The target is a sigma-70 family RNA polymerase sigma factor from Myxococcota, a member of the protein family that directs bacterial RNA polymerase to promoters. The site is a helical surface near its N-terminus, where aromatic and aliphatic side chains lie among charged and polar ones.

Target sequence: MSEARDEELFAAWHRGDAEAGRALFRRHYDGIARFFRNKVGDDWPELCQRTFLACVEAAPTFRGEGSFRSFLFGIAYRQLRRHFEARARDRIDFGSRSVHDLDPNASVLLAAHEQQQLLLAALRRIPFELQVVLELFYWEDMRAQDCAEILEIPIGTAKSRLRRAREQLEQALSELDGSSDVLHDTRTRLDDWALQLRAQLGR

The starting design is an 84-residue minibinder: MSEVEQKMKEADELLVEATVGKMNEDELKKLYTEYLVVIKEARELGEEEVIEAAKRRVQMFLWNEENFSPSVVELLQKLQEELQ

Computed backbone of the complex, before any changes:
């Protein structure tokens, strides 16, 4: 059978089991790092550290409602928003502004394949809230309910954002590619693109 | 939040900066000394939860030690020993 549940590891760590904490950290580090790397530039390691630090400090408030993974990514999402807000002069409308608009040099995530490079560029050009929900759903393999919990939105809103995000991603890919006649197997199967990127990015 | 808890939080922010390479050797030594003062103060005040939380945070940093400089790893190992 698989490993212990996150909630069990978290509780054991707080009772003094350091190996439980280490297992929990190892399980989630790459996902958190991936979440930041396509959206912030050289600051992604600091945001990872701040996310895990805030997770430790939030332990008294985590009651095991919802998944630990959703709790952790909720912290990461708030750290990411705070990062952009601290750099902005004006209030940010995350529903209309993209990462590309906010920080054109944001990504350090590398892709070896041209279609993956286009996907990463296109993701940064759609509204921030839509990029986040796509990456949580496809890259982190989260359910729509988990996305709703992380983003603190109703489930119906999360589902409608996923739909709009797919549409806008396809439009952004079309605009970056210049012709869009030929990317059919990439565009028709966003799941296939996510699998290709995970094989290249996360190992 | 208590005064010692706030001081620990401020020291933790500096520790994050240390882990991402923003401190030289002299700054690391000052951070270590500052952190020790806060640990001692927390113990004198009986703030046991502050100490236990600091233990967990230092443990968490050390699990990522392969990404830190030897000087930062040494700082964290010394802090872990002091928190013991």
């Amino acid at each position: 059978m698989s490993e212990a549940r996150d909630e069990e590891l978290f509780a054991a760590w707080h009772r003094g089991d350091a190996e439980a904490g280490r297992a929990l950290f190892r399980r989630h580090y790459d996902g958190i790092a991936r979440f930041f790397r396509n959206k912030v530039g050289d600051d992604w390691p600091e945001l990872c550290q701040r996310t895990f630090l805030a997770c430790v400090e939030a332990a008294p408030t985590f009651r095991g409602e919802g998944s630990f993974r959703s709790f952790l990514f909720g912290i990461a999402y708030r750290q990411l928003r705070r990062h952009f807000e601290a750099r902005a002069r004006d209030r940010i409308d995350f529903g209309s502004r993209s990462v590309h608009d906010l920080d054109p040099n944001a990504s350090v995530l590398l892709a070896a394949h041209e279609q993956q490079q286009l996907l990463l560029a296109a993701l940064r050009r759609i509204p921030f809230e839509l990029q986040v929900v796509l990456e949580l759903f496809y890259w982190e393999d989260m359910r729509a309910q988990d996305c709703a919990e992380i983003l603190e939105i109703p489930i119906g809103t999360a589902k409608s954002r996923l739909r709009r995000a797919r549409e806008q991603l396809e439009q952004a890919l079309s605009e970056l590619d210049g012709s869009s006649d030929v990317l059919h197997d990439t565009r028709t199967r966003l799941d296939d693109w996510a699998l290709q990127l995970r094989a290249q990015l996360g190992r | 939040m208590s005064e010692v808890e706030q001081k620990m939080k401020e020291a933790d922010e500096l520790l994050v900066e240390a882990t991402v390479g923003k401190m030289n050797e002299d700054e690391l030594k000052k951070l270590y000394t500052e952190y020790l003062v806060v640990i001692k103060e927390a113990r004198e005040l009986g703030e046991e939860e502050v100490i236990e939380a600091a233990k967990r945070r230092v443990q968490m940093f050390l699990w990522n030690e392969e990404n830190f400089s030897p000087s930062v790893v040494e700082l964290l190992q010394k802090l872990q020993e002091e928190l013991q």

The binder's third helix lies against target Trp13, Phe25, Phe52, Leu53 and their neighbours, while its first helix meets target Pro45, Glu46 and Arg50. Each step below makes one mutation in the running best and compares the two. All structures and outcomes are computed, and none has been checked by experiment.

The first step is T19R, in the binder's first helix, where threonine only grazes target Gln49. The mutation is predicted to impair binding. The variant cannot be placed on the target with confidence, so there are no new contacts to read, though a long, charged arginine may be hard to fit here. The starting design remains the running best.

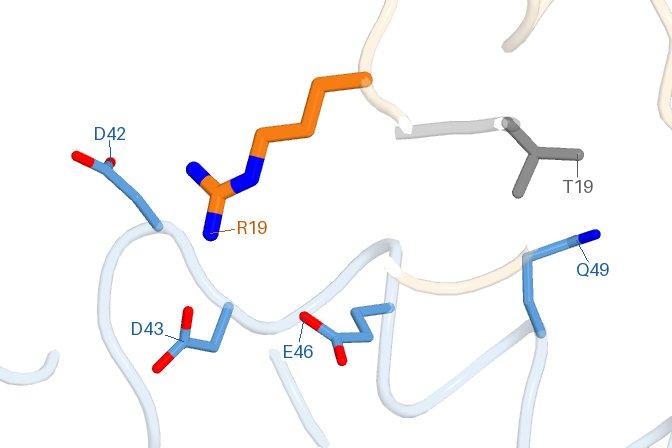
T19R is overlaid on the earlier pose, with the old side chain in gray, the new one in orange, and target Asp42, Asp43, Glu46 and Gln49 in blue. Each close-up shows one of several predicted models, with close polar atoms joined by dashes; the text goes by what most predictions agree on, which may be fewer bonds.

W63E changes a third-helix tryptophan that rests against target Trp13, Gly21, Arg22 and Phe25. The modelled interaction gets much weaker, and no reliable arrangement of the complex emerges. Glutamate probably fails to replace the broad ring that covered this patch, and it brings a charge next to aromatic side chains. Tryptophan stays.

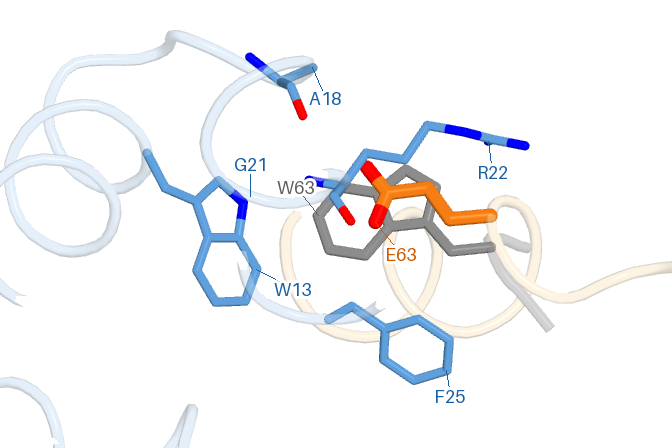
W63E is overlaid on the earlier pose beside target Trp13, Ala18, Gly21, Arg22 and Phe25.

In the first helix, V20S replaces a valine that sits against target Pro45 and Glu46. The change is predicted to be neutral. Serine only brushes target Glu46 and Gln49, which suggests that the valine's packing contributes little. The mutation is not carried forward.

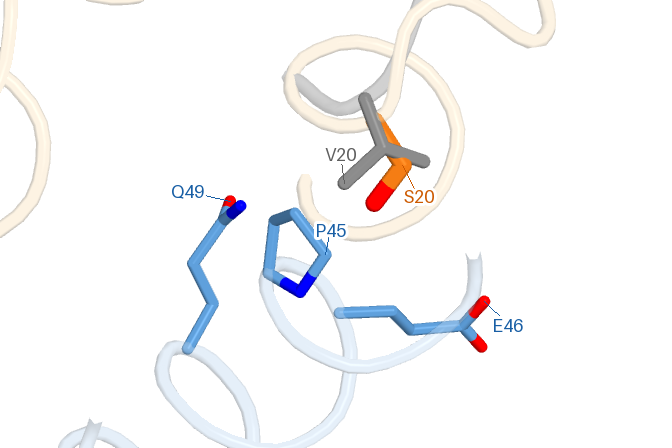
V20S is shown with target Pro45, Glu46 and Gln49.

D12H, also in the first helix, replaces an aspartate lying close to another negative charge, target Glu57. This mutation is predicted to improve binding. The histidine packs against target Leu53, and binder Arg57 gains packing and a salt bridge with target Glu57, although binder Asn64 loses touch with target Tyr29. Removing the repulsion plausibly leaves the target's glutamate freer to pair with a positive side chain. The D12H variant becomes the running best.

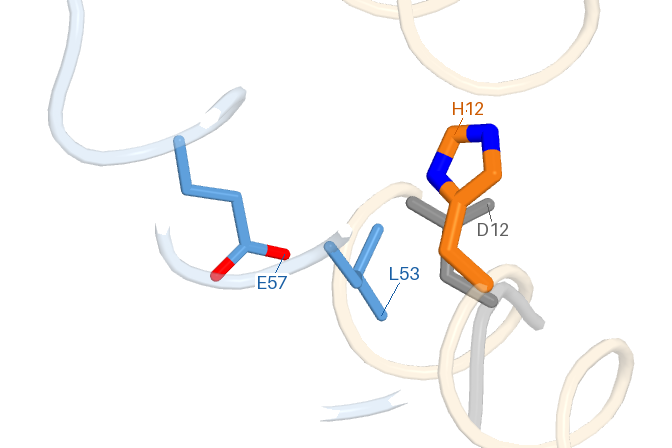
D12H is shown with target Leu53 and Glu57.

W63L returns to the binder tryptophan that covers target Trp13, Gly21, Arg22 and Phe25. Leucine is predicted to diminish binding sharply, leaving no trustworthy model of the complex. Taken with the glutamate result, this suggests that hydrophobicity alone is insufficient and that the patch suits a large, flat ring. The running best keeps its tryptophan.

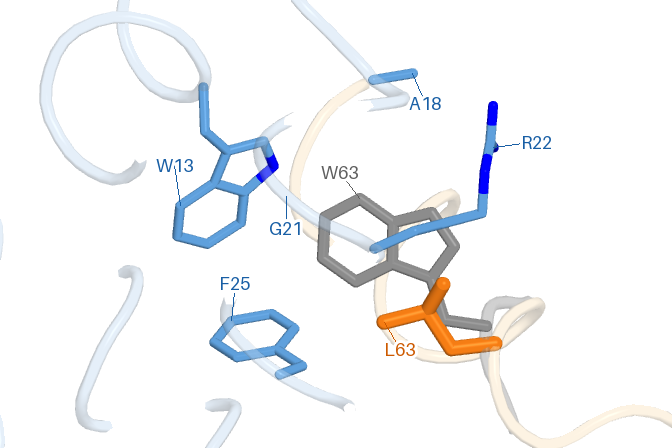
W63L appears among target Trp13, Ala18, Gly21, Arg22 and Phe25.

M60L alters a third-helix methionine nestled among target Phe25, Phe52, Leu53 and Val56. The swap is predicted to weaken binding. Leucine keeps most of these partners, trading target Val56 for Trp13, but binder His12 comes off target Leu53 and binder Lys22 loses its salt bridge to target Glu46. A branched side chain may seat the binder differently from flexible methionine, at a cost to the first helix. Methionine is retained.

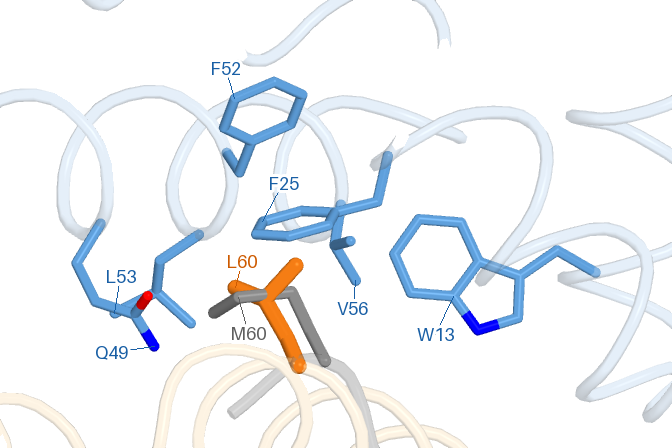
M60L is shown with target Trp13, Phe25, Phe52, Leu53 and Val56.

Next door, F61Y adds a hydroxyl to a binder phenylalanine that leans on target Leu53. The addition is predicted to be strongly deleterious and is dropped. The variant's position on the target is uncertain, but one possible reason is that the hydroxyl lands where it has neither room nor a hydrogen-bond partner.

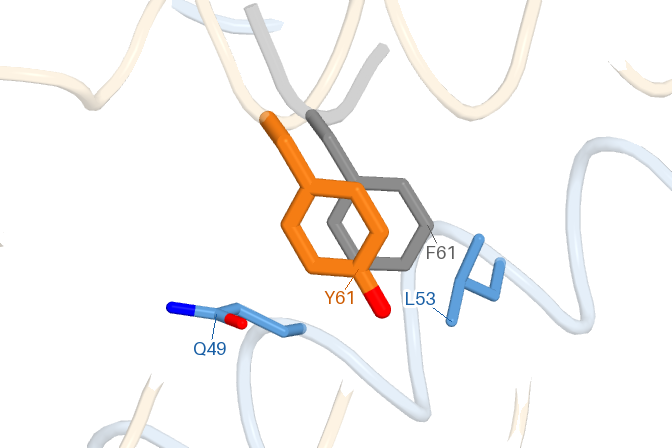
F61Y appears beside target Gln49 and Leu53.

E66D shortens a third-helix glutamate that has no consistent contact with the target in the running best. Predicted binding is essentially unchanged. Aspartate finds no lasting partner either, and with the charge preserved, the target may see little difference. Glutamate stays in place.

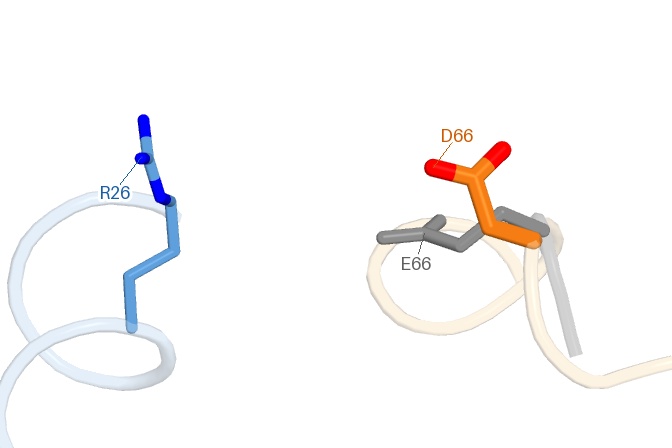
E66D is shown with target Arg26.

T19V revisits the first-helix threonine that skims target Gln49, exchanging its hydroxyl for a methyl group. The modelled interaction becomes far weaker, and the binder has no dependable placement. Since valine is about the same size as threonine, bulk cannot explain both this result and the one for arginine. The small polar side chain may matter in a way its light contact does not reveal, and it is kept.

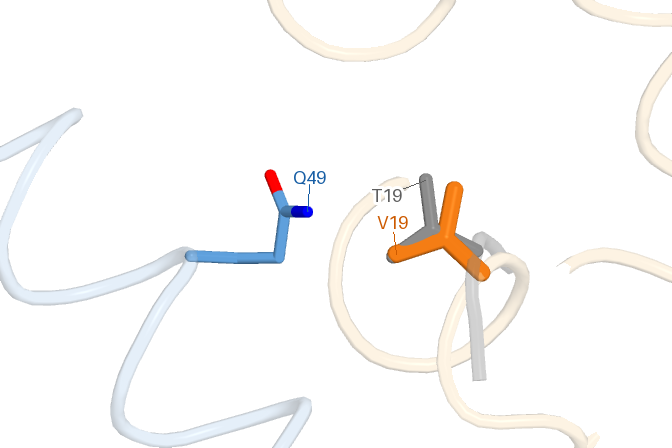
T19V appears next to target Gln49.

A53I enlarges a third-helix alanine that makes no sustained contact with the target. Isoleucine is predicted to impair binding. It gains no partner of its own, while binder His12 loses target Leu53 and binder Met60 loses target Val56. The effect looks indirect, perhaps a shift in how the binder's helices sit, and alanine is retained.

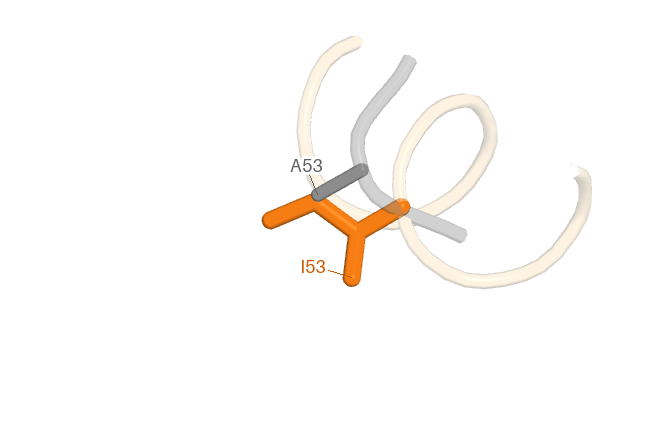
A53I is shown with no target residue near enough to draw.

E66Y puts an aromatic ring in place of binder Glu66, which still has no regular partner on the target. The change is predicted to weaken binding greatly, and the complex cannot be modelled with confidence. The contacts do not explain this. Because aspartate is tolerated, either the lost negative charge or the added bulk could be responsible. The running best still carries only D12H.

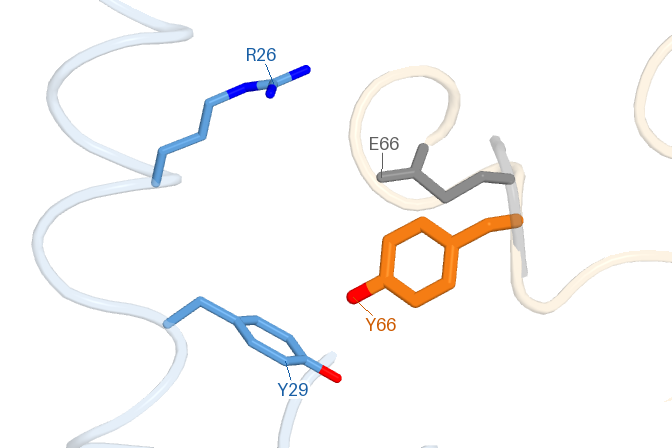
E66Y is shown with target Arg26 and Tyr29.

R57K swaps one positive residue for another in the third helix, where arginine lies against target Leu53, Val56 and Glu57 and forms a salt bridge with that glutamate. Lysine is predicted to boost binding. It keeps all of those contacts, while binder Lys9 gains a salt bridge to target Glu57 and binder Met60 reaches target Trp13. The smaller charged group may let its neighbours settle more closely. R57K joins D12H in the running best.

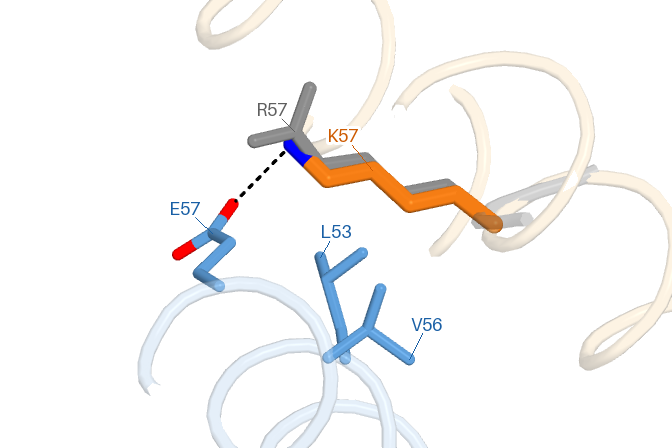
R57K appears with target Leu53, Val56 and Glu57.

N67K changes an asparagine at the end of the third helix that has no persistent contact with the target. The modelled interaction gets weaker. Yet the lysine packs against target Tyr29, and binder Asn64 regains that same ring, so the contacts leave the result unexplained. Added contact evidently need not mean better predicted binding, and the mutation is set aside.

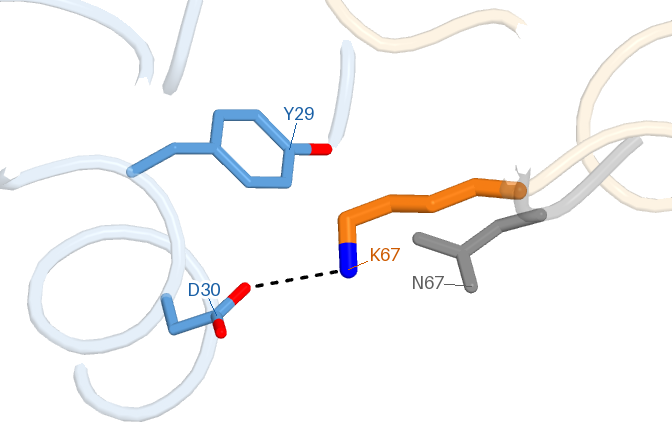
N67K is shown with target Tyr29 and Asp30, with the earlier binder overlaid on the new pose.

M60Y replaces the binder methionine that now touches target Trp13, Phe25, Phe52 and Leu53. It is predicted to diminish binding severely. Tyrosine meets target Phe25, Gln49, Phe52 and Val56 and hydrogen-bonds to the glutamine, but gives up target Trp13 and Leu53. Binder Lys9, His12 and Arg56 also lose their respective contacts with target Glu57, Leu53 and Trp13. The rigid ring seems to disturb more than a hydrogen bond can repay, and methionine stays.

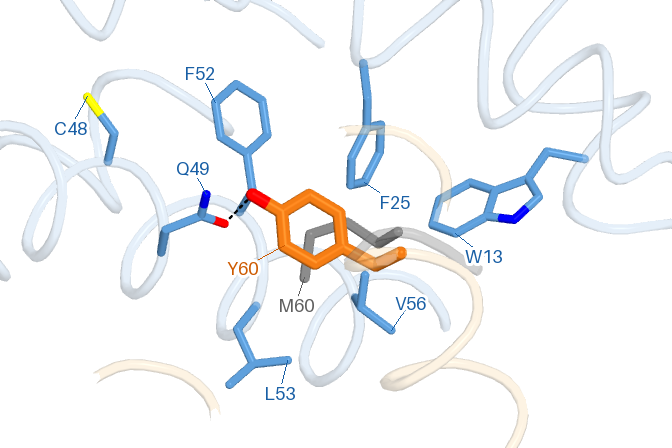
M60Y is shown among target Trp13, Phe25, Gln49, Phe52, Leu53 and Val56.

M60W puts tryptophan in place of that same methionine, amid target Trp13, Phe25, Phe52 and Leu53. The result is predicted to be highly deleterious. The new ring contacts target Phe25, Tyr29 and Phe52 and hydrogen-bonds to target Gln49, but it misses target Trp13 and Leu53, and binder His12 also leaves Leu53. The leucine, tyrosine and tryptophan variants together suggest that this hollow suits a slender, flexible chain. The running best is unchanged.

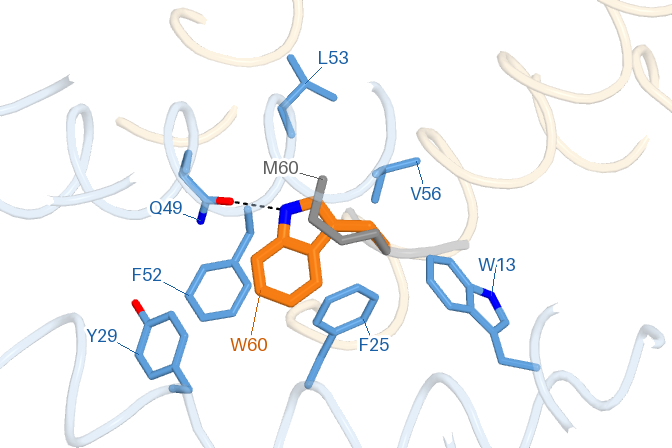
M60W is shown among target Trp13, Phe25, Tyr29, Gln49, Phe52 and Leu53.

One turn along the third helix, N64M replaces an asparagine that rests on target Phe25. The mutation is predicted to strengthen binding. Methionine stretches across target Phe25, Arg26 and Tyr29, and binder Phe68 picks up target Gln49. Binder Lys9 loses its salt bridge, while binder Arg56 and Lys57 slip off target His14 and Val56, respectively. A longer nonpolar chain probably covers the aromatic surface well enough to outweigh those losses. N64M is carried forward with D12H and R57K.

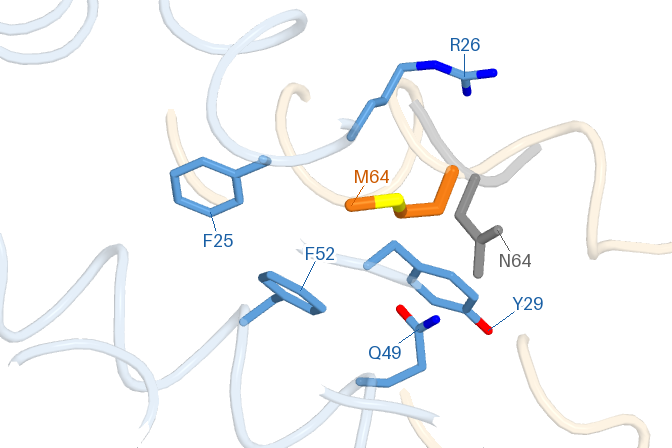
N64M appears with target Phe25, Arg26, Tyr29, Gln49 and Phe52.

Q59Y changes a third-helix glutamine that lightly touches target Ala18 in the running best and hydrogen-bonds to target Trp13 in the starting design. Tyrosine is predicted to impair binding substantially. It makes no stable contact with the target, and the loss of so faint a touch hardly accounts for the size of the effect. Glutamine is kept.

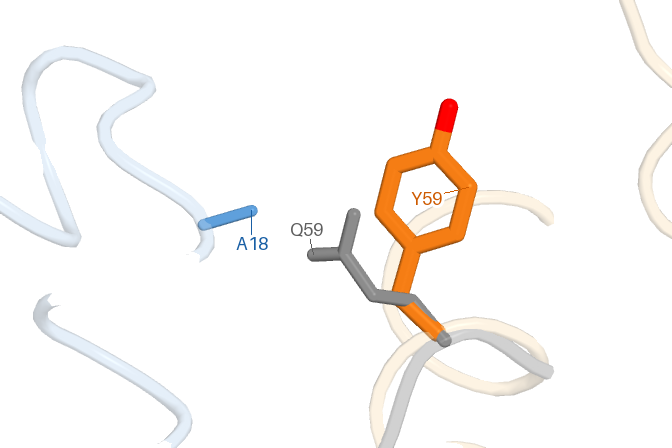
Q59Y is shown with target Ala18.

R56L replaces a third-helix arginine that just reaches target Val56. The modelled interaction stays about as strong. Leucine makes only glancing contact with target Trp13 and Val56, so neither side chain seems to contribute much from this position. The mutation is not adopted.

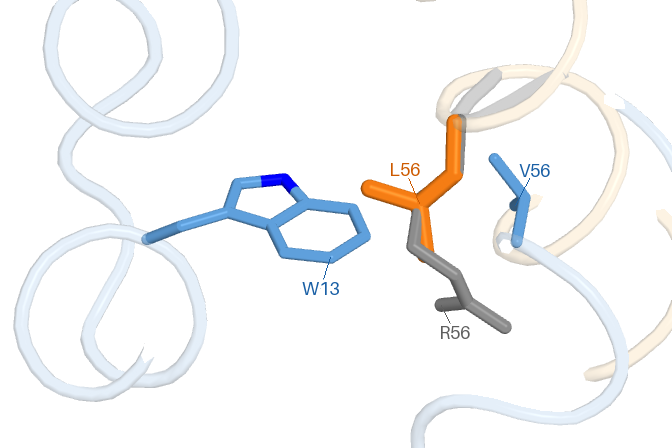
R56L appears beside target Trp13 and Val56.

The best design overall is D12H/R57K/N64M. It is predicted to bind far better than the starting design, and its interface is modelled with confidence.

Final sequence: MSEVEQKMKEAHELLVEATVGKMNEDELKKLYTEYLVVIKEARELGEEEVIEAAKRKVQMFLWMEENFSPSVVELLQKLQEELQ

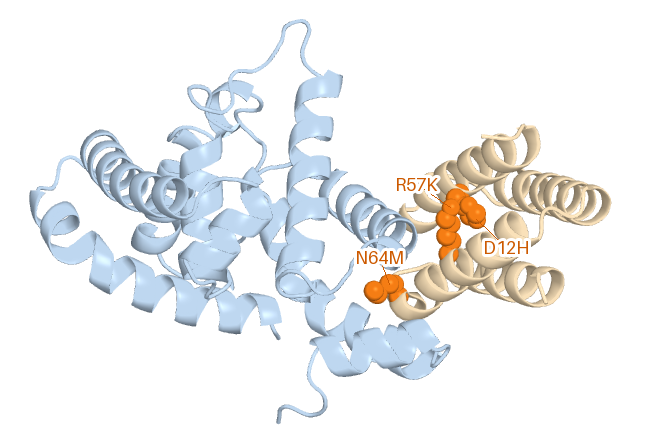
The final complex is shown with the target in pale blue, the binder in pale orange and the D12H/R57K/N64M side chains as orange spheres.

Against this target, the predictions favor a binder whose third helix presents a closely fitted nonpolar face. Binder position 63 calls for tryptophan, spread over target Trp13, Ala18, Gly21, Arg22 and Phe25. Position 60 does best with flexible methionine among target Phe25, Phe52, Leu53 and Val56, and position 64 with another methionine across target Phe25, Arg26 and Tyr29. At position 61, phenylalanine against target Leu53 is strongly preferred to tyrosine.

Around that face, the predictions favor compatible charges. Near target Glu57, that means lysine at binder position 57 and histidine in place of an acid at position 12. The final model also pairs binder Glu13, Lys22 and Glu66 with target Arg50, Glu46 and Arg26, respectively, and sets binder Val16 against target Glu46, Gln49 and Arg50. Of those binder residues only Glu66 is varied, and either acid serves in the design where they are compared.

Binder positions 20 and 56 tolerate the substitutions tried. The changes to avoid, according to the predictions, are a ring or leucine at position 60, the loss of the binder's Trp63 or Thr19, tyrosine at position 59, 61 or 66, isoleucine at 53 and lysine at 67. Several of these positions hardly touch the target, so a residue with little contact should not be assumed free to change.